# Tuning a minibinder against dUTP diphosphatase

The target is dUTP diphosphatase from Oceanobacillus oncorhynchi: MNLEKLFEVQDGLDFHIKKERGLMNKNLFEEDILGLQLKIGELADRQRTWKYWTDDKYPRNNVYTCIKDNLNIVTLPYAPTKEDHTITIIRVDSPLMNSFCSSLSFLIKVSLHLQISPNDIIIRNQADDIRLAKCFNNLFAYANVVYAFLDEESPFSVSRKDVIGAINDVFNSLFCMNQMYFGFTHEEVERNFLERNRQYHEELNYAKGEVM

The starting design is a 70-residue minibinder: GKSFEEKVFEAVEEYTNEKGLPVYKITIVYRGLEVLGVQVEGNLTEEQKEEAKEDIKEIVEKLLREEAAQ

The binder's first strand pairs, backbone to backbone, with target residues H85 to R91. Its first helix lies against target Y58, the N62 to C66 stretch, I87 and I89. Every structure and outcome here is predicted by computer, and none is measured. Each candidate is compared with the reference, the best design so far.

## 1. Positions 25 and 30

What do K25->E and Y30->F do to the binder's first strand? The modelled interaction gets weaker. Binder F30 keeps the tyrosine's backbone pairing with target H85 and its contacts with H85 and I87. Binder E25 touches target T88 and I90 but loses the lysine's hydrogen bond to the I73 backbone. A carboxylate cannot donate that bond, a plausible but untested cause.

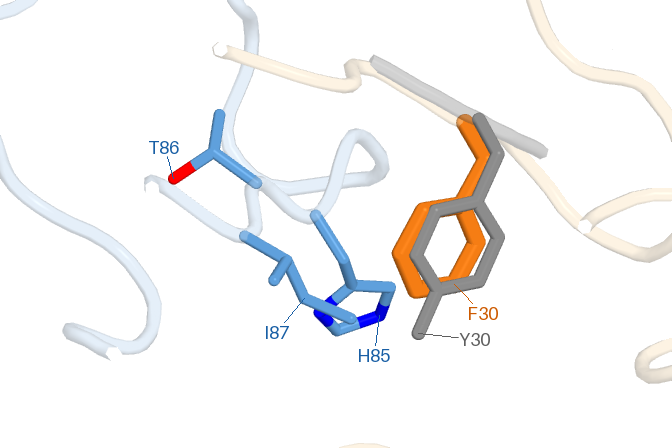
Y30->F beside target H85, T86 and I87, with the old side chain gray, the new one orange and target residues blue. In every panel, a dashed line is a polar contact in that particular model; the discussion ignores those that don't recur across predictions.

## 2. Positions 13, 24, 29 and 30

How does the binder take E13->D, Y24->L, V29->P and Y30->P? They are expected to hurt badly, and no reliable pose emerges. In the reference, binder V29 rests on target L76 and T86, and Y30 pairs with H85. Proline lacks a backbone NH and fits strands poorly, so two in a row probably disrupt this pairing.

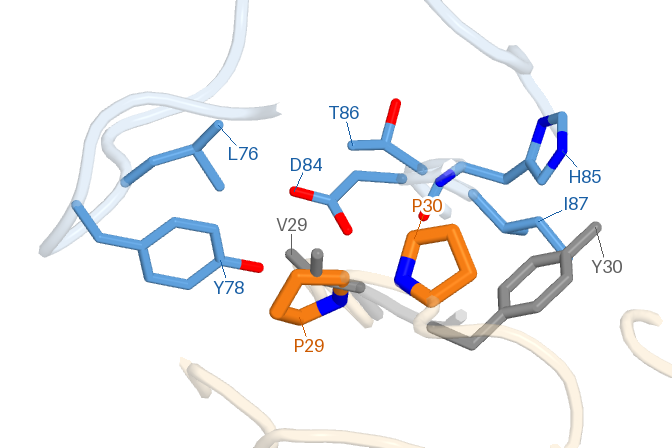
V29->P and Y30->P overlaid on the reference pose, near target L76 and D84 to I87.

## 3. Positions 9, 13 and 18

What follows from F9->K, E13->K and E18->V in the first helix? Predicted binding is about the same, and the reference stays. The pose shifts, however. Binder K9 meets target I87 in place of Y64 to C66 and I89, K13 leaves Y64 and only grazes H85 and I87, and V18 loses Y58. A similar outcome can hide a different arrangement.

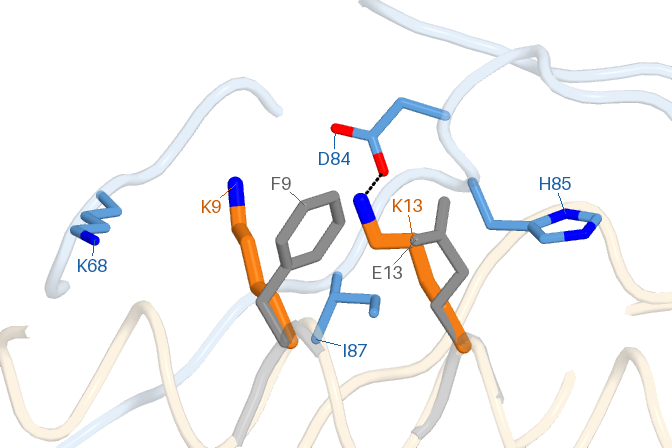
F9->K and E13->K near target K68, D84, H85 and I87, with the reference binder overlaid on the candidate's pose.

## 4. Positions 9, 18 and 36

Do F9->Q, E18->K and L36->K change anything? The modelled interaction gets stronger, and this candidate becomes the reference. Binder Q9 still lies on target Y64 to C66, and its amide adds a hydrogen bond to the Y64 backbone that phenylalanine cannot make. Binder K18 keeps target Y58, while K36 settles on Y78, which leucine only brushed. Binder T16 gains a bond to target N62, though K25 loses its bond to I73. No single replacement can take the credit.

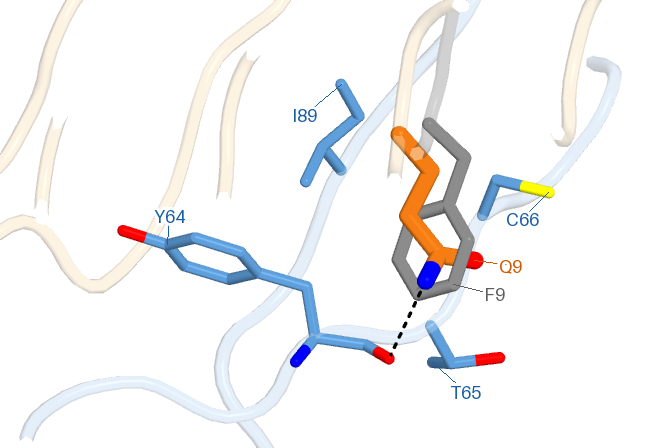
F9->Q beside target Y64, T65, C66 and I89.

## 5. Positions 4 and 14

What about F4->S and E14->D, both in the first helix? They are expected to make little difference and are not kept. The shorter side chains give up contacts with target I87 and Y58, respectively. Gains elsewhere may compensate, including binder E5 against target C66 and the restored bond from K25 to I73.

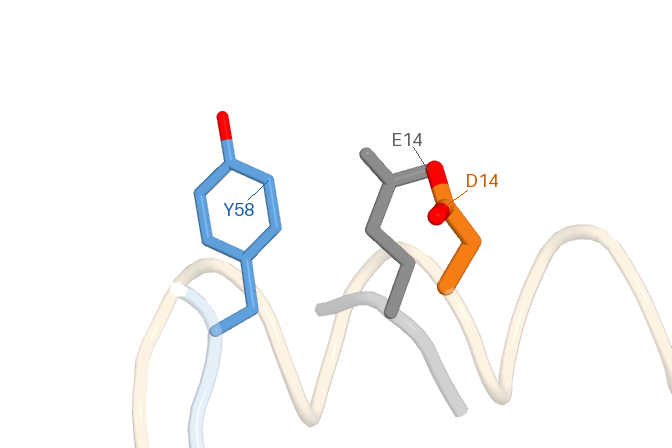
E14->D beside target Y58.

## 6. Positions 9, 14, 17 and 23

Where do Q9->I, E14->F, N17->W and V23->G lead? The modelled interaction gets much weaker, with no dependable pose. Isoleucine cannot repeat binder Q9's bond to target Y64, and bulky tryptophan seems ill suited to N17's bonds with N61 and N62. Glycine may also loosen the binder's loop. Any of these could contribute.

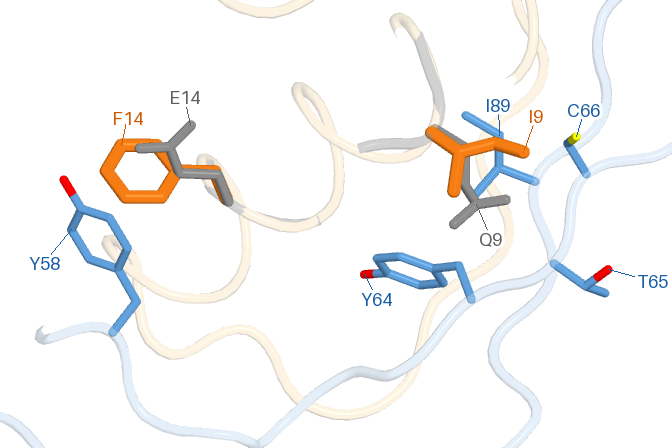
Q9->I and E14->F overlaid on the reference pose, near target Y58, Y64 to C66 and I89.

## 7. Positions 22 and 37

What comes of P22->L in the loop and G37->D in the second strand? The pair is expected to help and joins the reference. Binder P22 only skimmed target N62 and R91, whereas leucine reaches N61, G183 and F184. Binder D37 hydrogen-bonds to target Y78, where glycine had no lasting contact. Binder K25 also bonds to target I73 and T75, while E14 leaves Y58. Both new side chains engage surface that was little used, which may explain the gain.

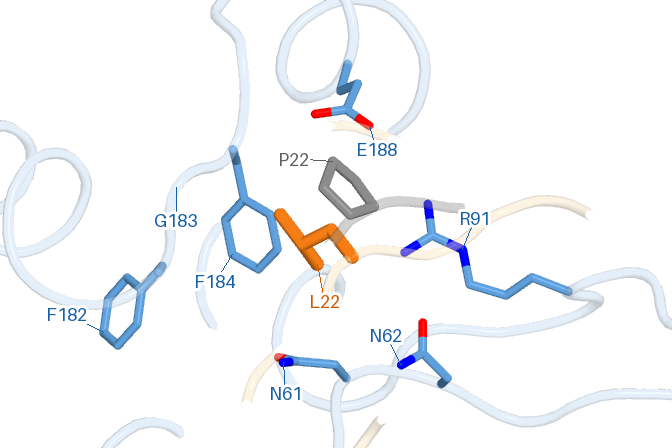
P22->L among target N61, N62, R91, G183 and F184.

## 8. Positions 26, 28 and 36

How do I26->L, I28->W and K36->R fare in the strands? Predicted binding falls sharply, and the pose becomes uncertain. In the reference, binder I26 and I28 pair with target I89 and I87, and K36 forms a salt bridge with D84. Arginine keeps that charge, so likelier causes are tryptophan's bulk and the loss of two strand-favoring isoleucines.

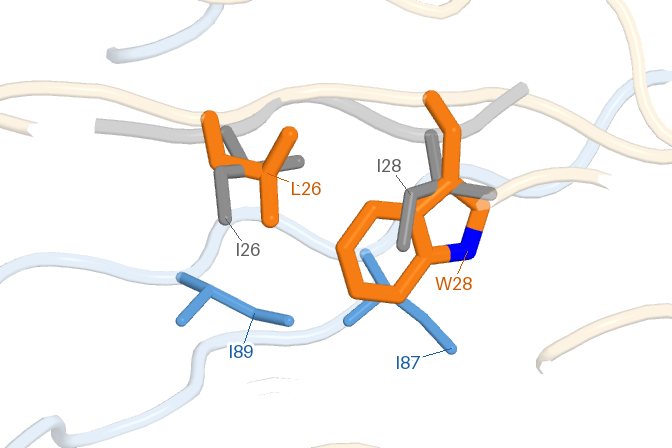
I26->L and I28->W overlaid on the reference pose, near target I87 and I89.

## 9. Positions 12, 22, 24 and 34

What happens with V12->T, L22->Y, Y24->N and E34->N? The modelled interaction strengthens, and all four are carried forward. Binder Y22 spreads across target R91, S94, M97, F184 and E188, a mixed patch that plausibly suits a ring with a polar tip. Neighboring G20 and V23 gain backbone bonds to target N61 and N62.

Binder N24 keeps the backbone pairing with target R91 but not the tyrosine's packing. T12 only grazes the target, position 34 stays out of contact, and bonds to target T75 disappear. Y22 is the likeliest contributor, though it is not tested alone.

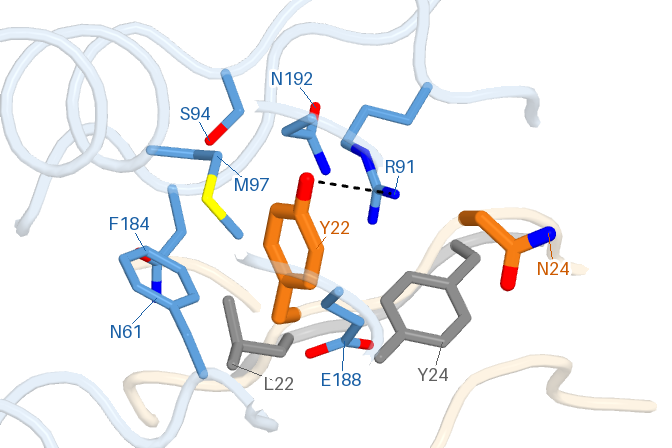
L22->Y and Y24->N near target R91, S94, M97, F184 and E188.

## 10. Positions 16, 18 and 22

What is the effect of T16->L, K18->E and Y22->N? They are expected to hurt greatly. None of the three holds contact with the target. Leucine lacks the hydroxyl that binder T16 offers target N62 and Y64, and asparagine is probably too small to cover Y22's patch. Glutamate at 18 touched target Y58 in the starting design, making it a weaker suspect.

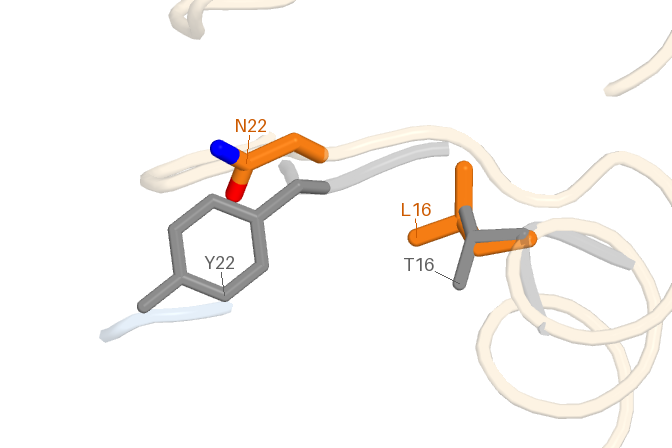
T16->L and Y22->N, with the reference binder overlaid on the candidate's pose.

## 11. Positions 17, 21, 37 and 43

How does a candidate with N17->E, L21->Y, D37->E and N43->D compare? Its modelled interaction is far weaker. Binder positions 17 and 21 lose their bonds to target N61 and N62, 37 loses Y78, and 43 loses its faint touch on T185 and E188. The added length at 17 and 37, and the new charge at 17, may spoil closely fitted hydrogen bonds.

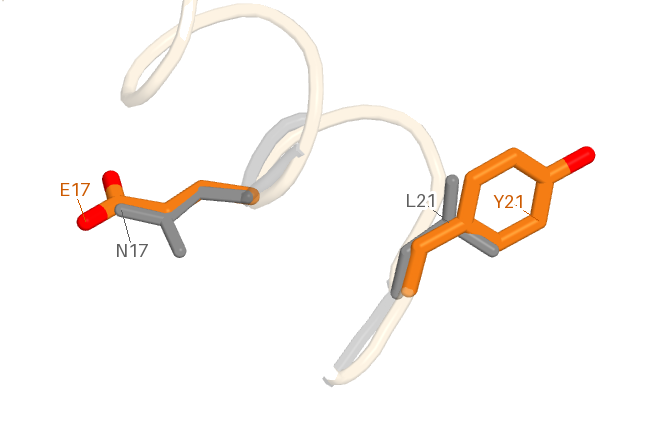
N17->E and L21->Y, with the reference binder overlaid on the candidate's pose.

## 12. Positions 14, 22 and 28

What do E14->L, Y22->H and I28->N bring? A large loss in predicted binding follows, with no trustworthy pose. Binder E14 had touched target Y58. Histidine offers a smaller ring than Y22, while asparagine may unsettle the strand where binder I28 pairs with target I87. These effects cannot be separated.

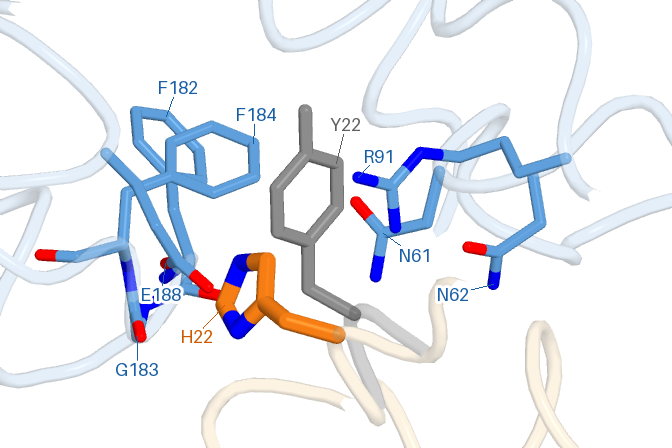
Y22->H overlaid on the reference pose, near target N61, R91, F184 and E188.

## 13. Positions 22 and 43

And the two loop replacements Y22->Q and N43->H? The modelled interaction weakens greatly. Neither new residue stays on the target, and binder E5, Q9 and G20 lose contacts too. Since binder N43 was only marginally involved, losing Y22's broad packing is the more likely cause.

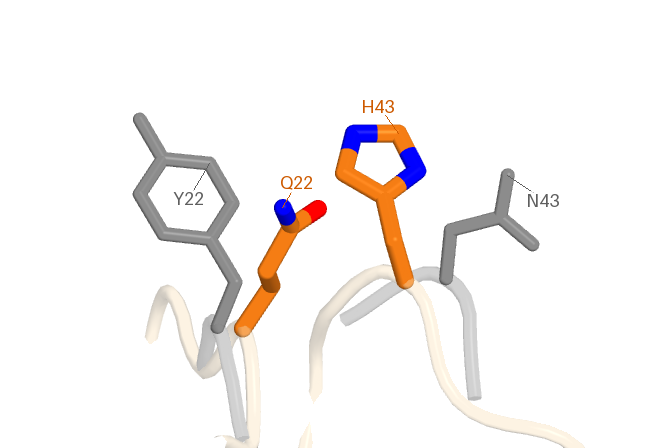
Y22->Q and N43->H, with the reference binder overlaid on the candidate's pose.

## 14. Positions 18, 21, 23 and 31

What results from K18->R, L21->F, V23->Q and R31->I? This set is expected to hurt severely, and no convincing pose is found. Isoleucine cannot replace binder R31's salt bridges with target E83 and D84 or its hydrogen bond to T81. The replacements at 21 and 23 may also reshape the loop whose backbone holds target N61, N62, Y64 and R91.

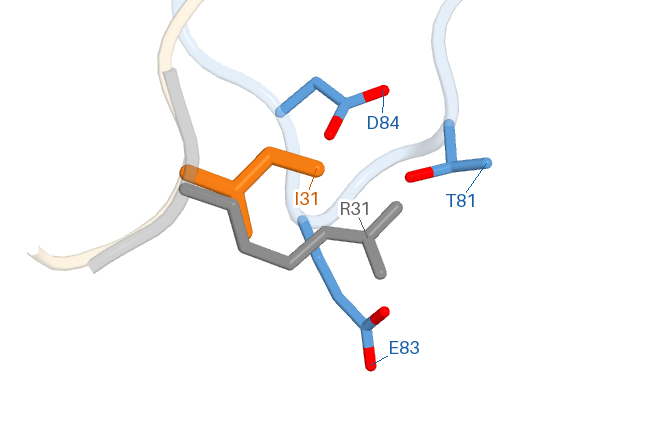
R31->I overlaid on the reference pose, near target T81, E83 and D84.

## 15. Positions 17, 22, 24 and 29

How do N17->D, Y22->N, N24->D and V29->I turn out? The modelled interaction becomes much weaker. Binder D17 and N22 lose hold of the target, D24 no longer pairs with R91, and I29 meets I90 instead of L76 and D84. This suggests that the strand has slipped, perhaps after losing its anchors at 17 and 22.

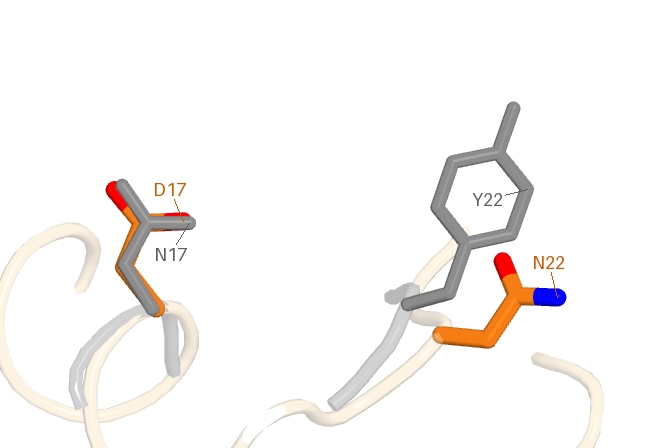
N17->D and Y22->N, with the reference binder overlaid on the candidate's pose.

## What this target wants

The best design is candidate 9, which also carries the replacements from candidates 4 and 7: GKSFEEKVQEATEEYTNKKGLYVNKITIVYRGLNVKDVQVEGNLTEEQKEEAKEDIKEIVEKLLREEAAQ

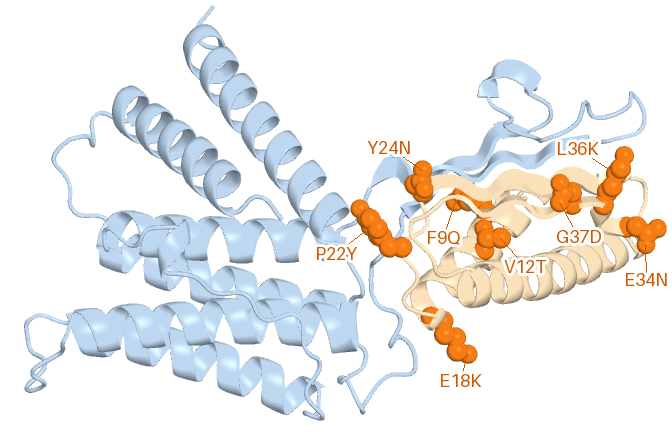
The final complex, with the target pale blue, the binder pale orange and side chains that differ from the start as orange spheres.

Its interface is confidently modelled, and it is predicted to bind far better than the start. Because replacements come in groups, each position's role remains an inference.

The predictions favor an intact binder strand from 24 to 30, paired with target H85 to R91, with isoleucines at 26 and 28. In the helix they favor polar Q9, T16 and N17 facing target N61 to C66. In the loop they favor tyrosine at 22, spanning target R91, M97 and F184. Binder K25 supplies a donor for the target I73 backbone, positive R31 and K36 meet acidic E83 and D84, and short D37 bonds to Y78.

The predictions disfavor candidates with prolines or tryptophan in the pairing strand, acidic or bulky residues at 17, a smaller polar residue in place of Y22, or hydrophobic replacements for T16 and R31.